Side-chain replacements in a minibinder against a DUF3224 protein

The target is a DUF3224 domain-containing protein from Actinomycetes.

Target sequence: MTSLTATFTVDLTPAEILTGAADCFDLVKAWSGALEGTSRGVMLTAGDPASGSASYVATELFEGSLDGREGTLVLQQLGTMTDGDPTLQYVIAPGSGTGALAGVTGALMIGTIDDDGHHEVTIELT

Starting binder sequence: NKVEFSREQIEEQVKILARENGLRPTKRRVEKIAANTEMLVKRAGGVVSLQELRNIIEFVINIGKNFQ

The two are predicted to dock like this:
């Protein structure tokens, strides 16, 4: 079976704008389940949140294990909101894996969020 | 109709919109969403209409969902 589940909690902290084109946030995630470990990265936003249309990209380095395989992965997101309607692509960057995770690729889908802030995630390996 | 909202006013709107999005407005959740909202309001010039504030809060809720 190549469909796995995990959960994460996330901290977004405003960060210094390095490019001048976007707002920047540091992100830190704690992962449990099929992914066990932490990921750290940045999120950059663009557009006009005040109008209800905006987007973000994020890149994050995961360190830990995936289904018992130790290593690192880079995870990347592109999220949009158009007139309040959100979409998301969330992927394992191809070629990013190290250690036992070399060659791992796939996609992540974020589901529900519980009251403690745990995000349910389905991981589809390809 | 643009005004400078206080942190308390922002938190009140955060509670309302969190509930509308099916999220319990815990103290930690409200504080994190409000902090990120303040940053984006500052980027928009520091004054916004109520609808603009609510749009920003919806964006923060949907992009990060800060739920520590």
């Amino acid at each position: 079976m190549t469909s796995l589940t995990a959960t994460f909690t996330v901290d977004l902290t405003p960060a210094e704008i390095l490019t001048g084109a976007a707002d920047c946030f540091d992100l830190v995630k704690a992962w449990s389940g099929a992914l066990e470990g932490t990921s750290r990265g940045v999120m950059l936003t663009a557009g006009d949140p005040a109008s209800g249309s905006a987007s973000y990209v994020a890149t994050e380095l995961f360190e830990g294990s995936l289904d018992g395989r130790e290593g690192t992965l880079v995870l990347q997101q592109l999220g949009t909101m158009t007139d309040g309607d959100p979409t998301l692509q969330y992927v394992i960057a191809p070629g990013s894996g190290t250690g036992a995770l070399a060659g791992v690729t796939g996609a992540l889908m974020i589901g529900t969020i519980d009251d403690d802030g745990h995000h349910e995630v389905t991981i589809e390996l390809t | 109709n643009k005004v400078e909202f206080s942190r308390e006013q922002i938190e009140e709107q955060v509670k309302i919109l969190a509930r509308e999005n099916g999220l319990r407005p815990t103290k930690r959740r409200v504080e994190k969403i409000a902090a990120n909202t303040e940053m984006l309001v500052k980027r928009a010039g520091g004054v916004v209409s109520l609808q603009e504030l609510r749009n920003i809060i919806e964006f923060v809720i949907n992009i990060g969902k800060n739920f520590q």

All structures and binding effects here are model predictions, and experiments might show otherwise.

The first variant combines K32F and E52I, and in the prediction it looks like a step backward. In the starting binder, K32 on helix 2 only grazes target D11, while E52 on helix 3 rests against target A50. With both charges exchanged for hydrophobic groups, no reliable bound arrangement emerges, so there are no new contacts to explain the loss. The starting design remains the current lead.

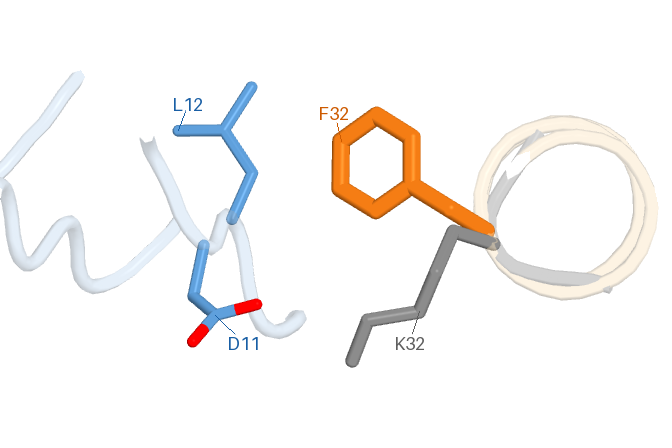
K32F near target D11 and L12, with the variant laid onto the earlier pose and the old side chain in gray, the new one in orange and target residues in blue. These views use one predicted model apiece and draw its polar contacts as dashes; the text goes by what most predictions agree on, which may be fewer bonds.

When M39R and N55L are put into the binder, predicted affinity for the target falls. Binder M39, on helix 2, lies against target P14, D23 and F25. Binder N55, on helix 3, fits against target A50, S51 and G52 and hydrogen-bonds to the A50 backbone. The variant cannot be placed with confidence. Arginine may be a poor match for a partly nonpolar patch, and a leucine side chain cannot form the hydrogen bond, but the two effects are not separated.

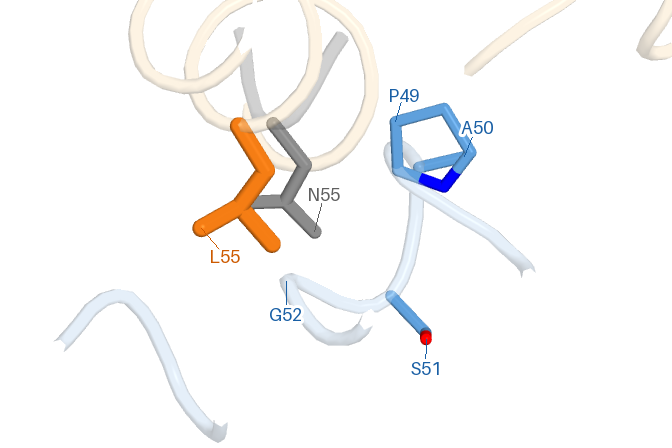
N55L beside target P49, A50, S51 and G52.

Modelled binding, given N62F, rises sharply. The asparagine on binder helix 3 touches only target M81, whereas phenylalanine also reaches target Y56, G79, T80 and P86. The broad, flat ring probably covers a largely nonpolar surface that the small amide leaves open. Elsewhere, binder L23 gains contact with target I113, binder F59 with target S55, and binder I63 with target F25. This variant becomes the current lead.

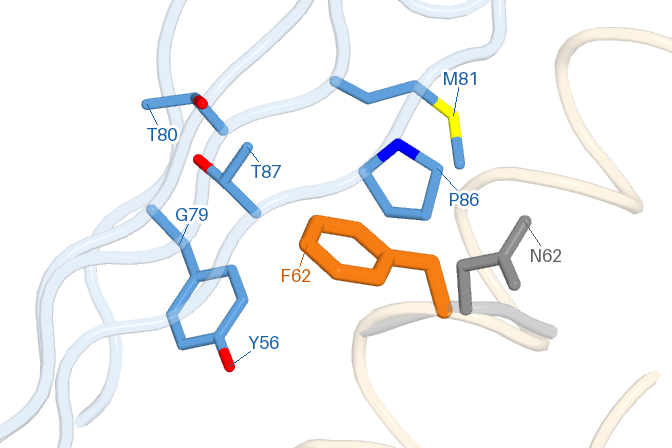
N62F among target Y56, G79, T80, M81 and P86.

Carrying F62N and G64S, the binder is expected to bind the target less readily. Position 62 falls back to touching target M81 alone. Binder G64, on helix 3, skims target V10, L12 and H119, and serine there only brushes L12. Binder R24 also loses its salt bridge to target D115, and binder R29 its hydrogen bond to the target D114 backbone. Removal of the ring could account for the decline, leaving the effect of serine uncertain. Neither replacement is kept.

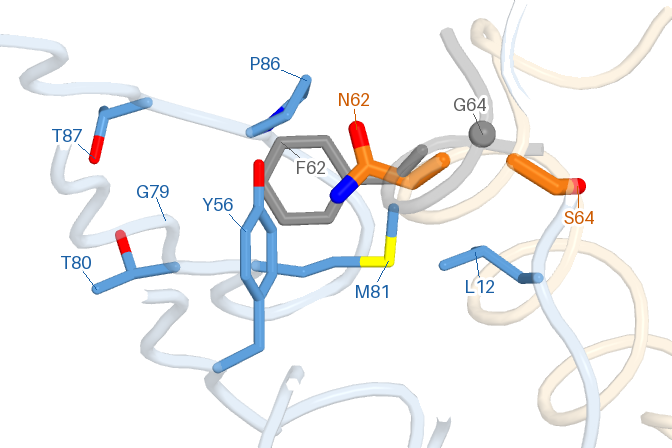
F62N and G64S with target L12, Y56, M81 and P86.

The R29N variant looks like a wash in the prediction. The arginine on binder helix 2 hydrogen-bonds to the backbone of target D114, while the shorter asparagine finds no lasting partner. Binder R24 also loses its packing and salt bridge with target D115. These polar links to a target loop seem to contribute little net energy, perhaps because water satisfies the same groups nearly as well. The current lead keeps R29.

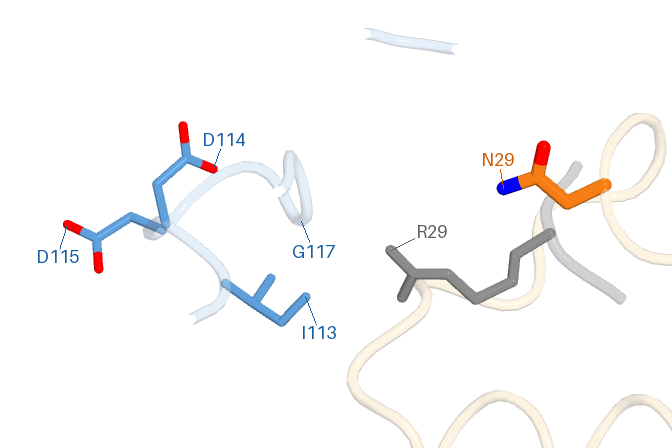
R29N near target I113, D114, D115 and G117.

With N55W and I56V placed in helix 3, computed affinity falls. Tryptophan retains the packing against target A50, S51 and G52 and extends to G84, but gives up the hydrogen bond to the A50 backbone. Valine meets target P49 and A50 as isoleucine does, with less bulk. The lost bond, a looser fit at binder position 56, or both may outweigh the added reach. The current lead stands.

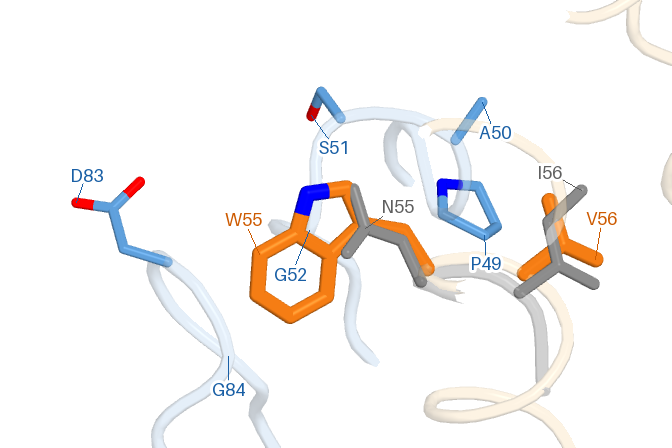
N55W and I56V with target P49, A50, S51, G52 and G84.

Predicted binding, given R43M, drops. Binder R43, on helix 2, lies against target I17 and D23 and forms a salt bridge with the aspartate. Methionine is also long and flexible, but it is uncharged and makes only glancing contact with target D23. Since this replacement is made alone, it suggests that the charge pair and its accompanying packing matter more than the links to target D114 and D115. R43 is retained.

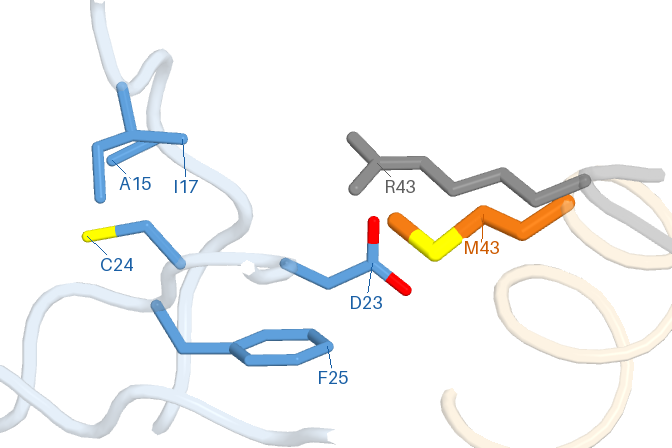
R43M beside target I17, D23 and F25.

Bearing F59L and Q68H, the binder is predicted to bind far less readily. Binder F59, on helix 3, spans target T45, P49, A54, S55 and M81, of which leucine reaches only P49 and A54. At the binder's C-terminus, Q68 has no stable partner, whereas histidine touches target V10 and makes a backbone hydrogen bond to target H119. Binder F67 gains contact with target Q77, and binder I63 parts from target F25. The smaller footprint at position 59 is the likelier cause, although it is not tested alone. The variant is set aside.

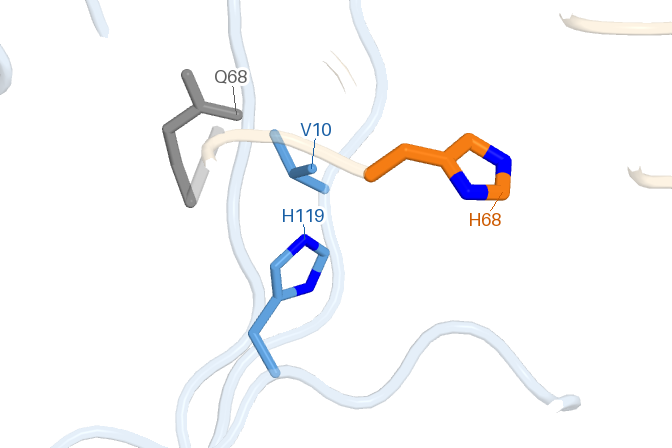
Q68H near target V10 and H119, with the old binder laid onto the new pose.

The E52L variant looks, as modelled, like a large step backward. Glutamate at this helix 3 position rests on target A50, and with leucine no dependable complex is obtained. That modest contact does not explain so large an effect. The charge may help in a less direct way, and the earlier variant containing E52I is consistent with that reading. The current lead keeps E52.

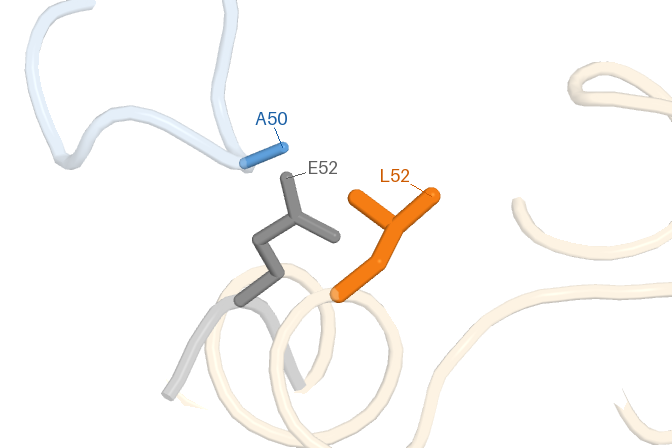
E52L next to target A50.

When G64Y and N66V are introduced into helix 3, predicted affinity falls. Tyrosine exchanges the faint contacts of glycine for a backbone hydrogen bond to target H119. Valine lies against target Y56 and I110, where asparagine has no consistent contact. Binder R29 gains a salt bridge with target D115, while binder I63 loses touch with target F25. The contacts mostly suggest a gain and so do not account for the result. Neither replacement is carried forward.

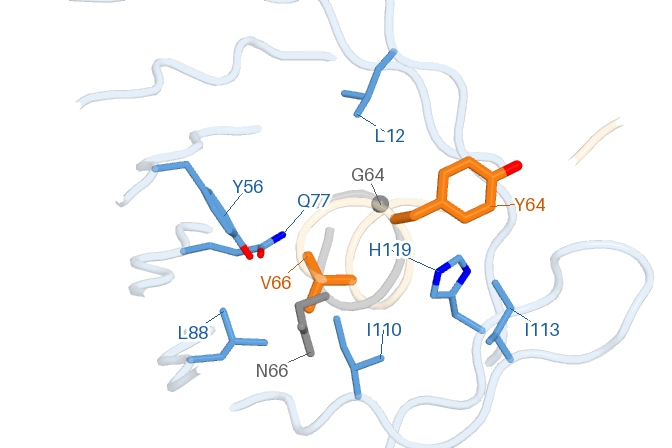
G64Y and N66V with target L12, Y56, I110 and H119.

Computed binding, given F62Q and F67Q, drops. Glutamine at binder position 62 touches only target P86, leaving the rest of that patch. Farther along helix 3, binder F67 sits against target V10, while its replacement merely skims target V10 and L12. Both changes trade an aromatic ring for a polar amide, and the loss of nonpolar packing at either site may be responsible. The current lead is unchanged.

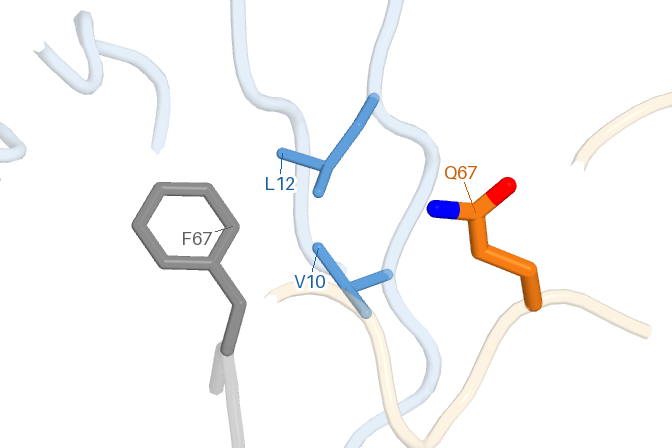
F67Q near target V10 and L12, with the old binder laid onto the new pose.

With F62H and Q68E, the binder is expected to engage the target much less readily. Histidine stays against target M81 and P86 and hydrogen-bonds to the backbone of target T80 and T87, but no longer covers Y56 or G79. The terminal glutamate only grazes target V10 and G117. Hydrogen bonds from a polar ring may not repay the cost of shedding water and losing packing, though the glutamate's share is not isolated. The variant is not kept.

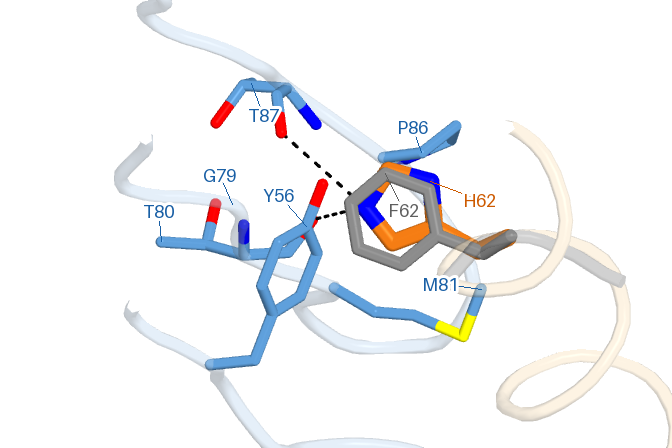
F62H among target Y56, T80, M81, P86 and T87.

The variant with N36M and Q68E looks like an improvement in the prediction. Methionine on binder helix 2 meets target F25 just as asparagine does, but its nonpolar, sulfur-containing chain is plausibly a better neighbor for an aromatic ring. Glutamate now settles against target D116 and G117, where glutamine has no regular contact. Either replacement may supply the gain, and the tolerance of E68 here points toward H62 as the liability in the preceding variant. Both replacements join F62 in the current lead.

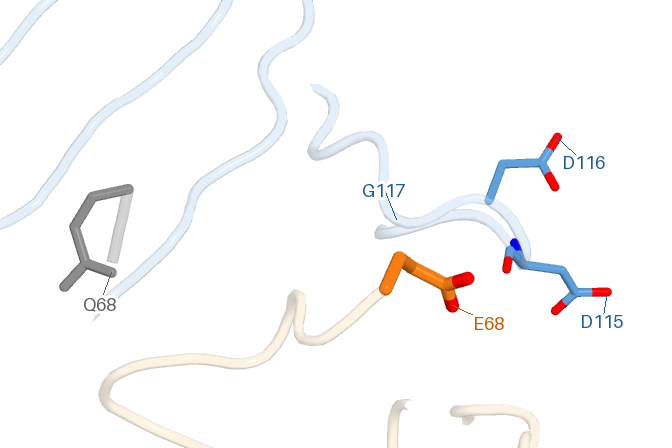
Q68E beside target D115, D116 and G117, with the old binder laid onto the new pose.

When L40F and E68L are put into the binder, modelled affinity rises. Binder L40, on helix 2, scarcely reaches target D23, whereas phenylalanine lies against target T45 and P49, on the surface that binder F59 also uses. The terminal leucine leaves target D116 and G117 and only brushes V10 and H119. Binder T26 now touches target D115, binder R29 forms a salt bridge with it, and binder N66 trades contact with target V10 for a hydrogen bond to target K29. The added aromatic packing is a reasonable explanation, but the credit cannot be divided. This variant becomes the current lead.

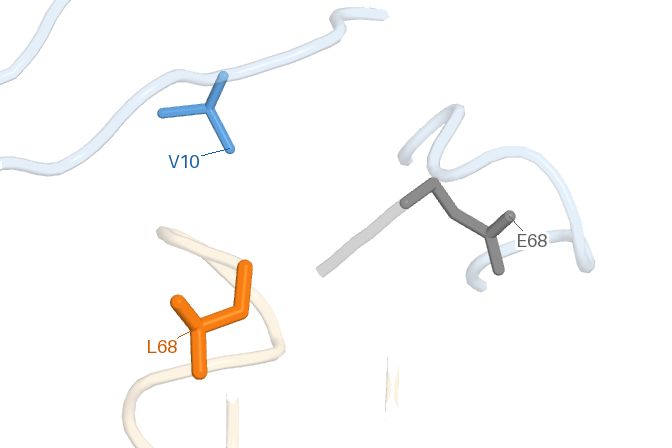
E68L near target V10, with the old binder laid onto the new pose.

Predicted binding, given R43Y and E52M, drops. Tyrosine still lies against target D23 but cannot reproduce the arginine's salt bridge. Methionine touches target A50 as glutamate does. Each replacement preserves contact while removing a charge, and the single replacements R43M and E52L suggest that either could be costly. The current lead keeps both charged residues.

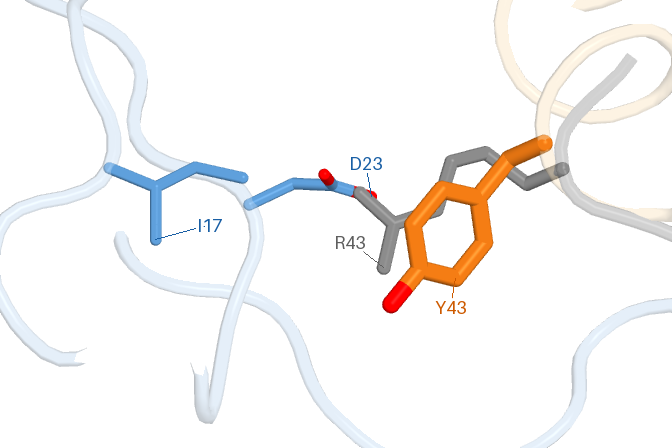
R43Y beside target I17 and D23.

Carrying F62V and N66E, the binder is predicted to bind less readily. Of the patch covered by binder F62, valine reaches only target P86. In the current lead, binder N66 hydrogen-bonds to target K29, Y56 and Q77 and touches I110. Glutamate loses the bond to target Y56 but keeps the one to Q77, forms a salt bridge with K29, lies against Q77, L88 and I110, and adds a backbone hydrogen bond to H119. Any benefit from these contacts is probably outweighed by the missing ring, and the variant is set aside.

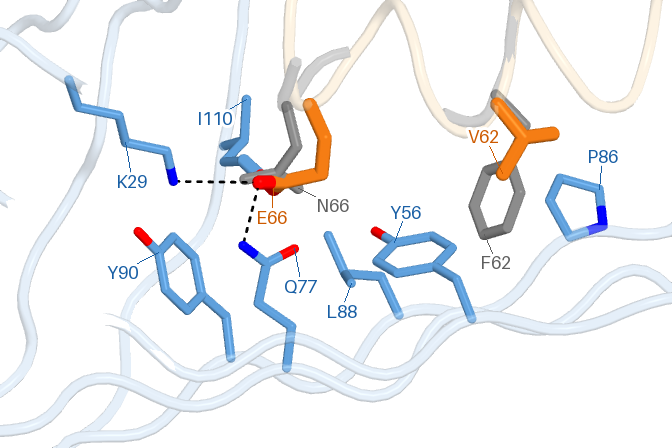
F62V and N66E with target K29, Y56, Q77, P86, L88 and I110.

The best design of the series differs from the start by N36M, L40F, N62F and Q68L. Its interface is modelled with confidence, and it is predicted to bind far better than the starting binder.

Final binder sequence: NKVEFSREQIEEQVKILARENGLRPTKRRVEKIAAMTEMFVKRAGGVVSLQELRNIIEFVIFIGKNFL

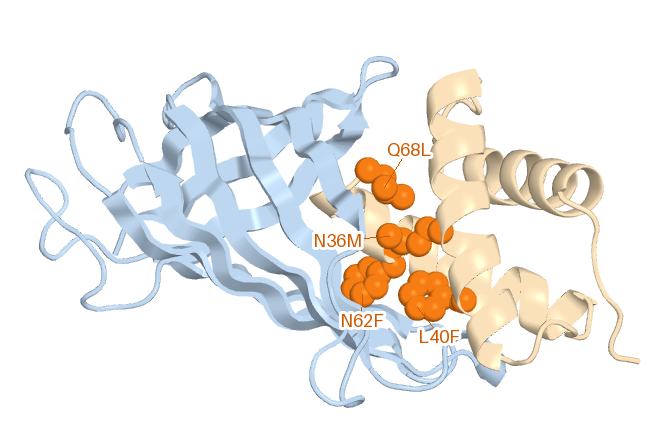
The whole final complex, with the target in pale blue, the binder in pale orange and the side chains that differ from the start as orange spheres.

The predictions favor a binder that presents broad nonpolar rings from helix 3. The clearest case is binder F62, over target Y56, G79, T80, M81 and P86; every variant with asparagine, glutamine, histidine or valine there fares worse. Binder F59 covers the neighboring surface around target T45, P49 and A54, and in the final complex binder F67 lies among target L12, L27, M43, Y56 and A58. On helix 2, the favored design places M36 against target L12 and F25, and F40 against target T45 and P49. The support for binder positions 36, 40, 59 and 67 comes only from paired replacements.

Around this nonpolar center, the predictions favor particular polar groups on the binder: R43 paired with target D23, E52 beside target A50 and, less certainly, N55 bonded to the backbone of that alanine. Binder position 29 tolerates asparagine, and no preference is isolated at positions 64, 66 or 68. The changes to avoid are making the helix 3 rings smaller or more polar, and exchanging the charges at binder positions 43 and 52 for hydrophobic groups. In these predictions, extra hydrogen bonds and salt bridges do not rescue a variant that has lost its aromatic packing.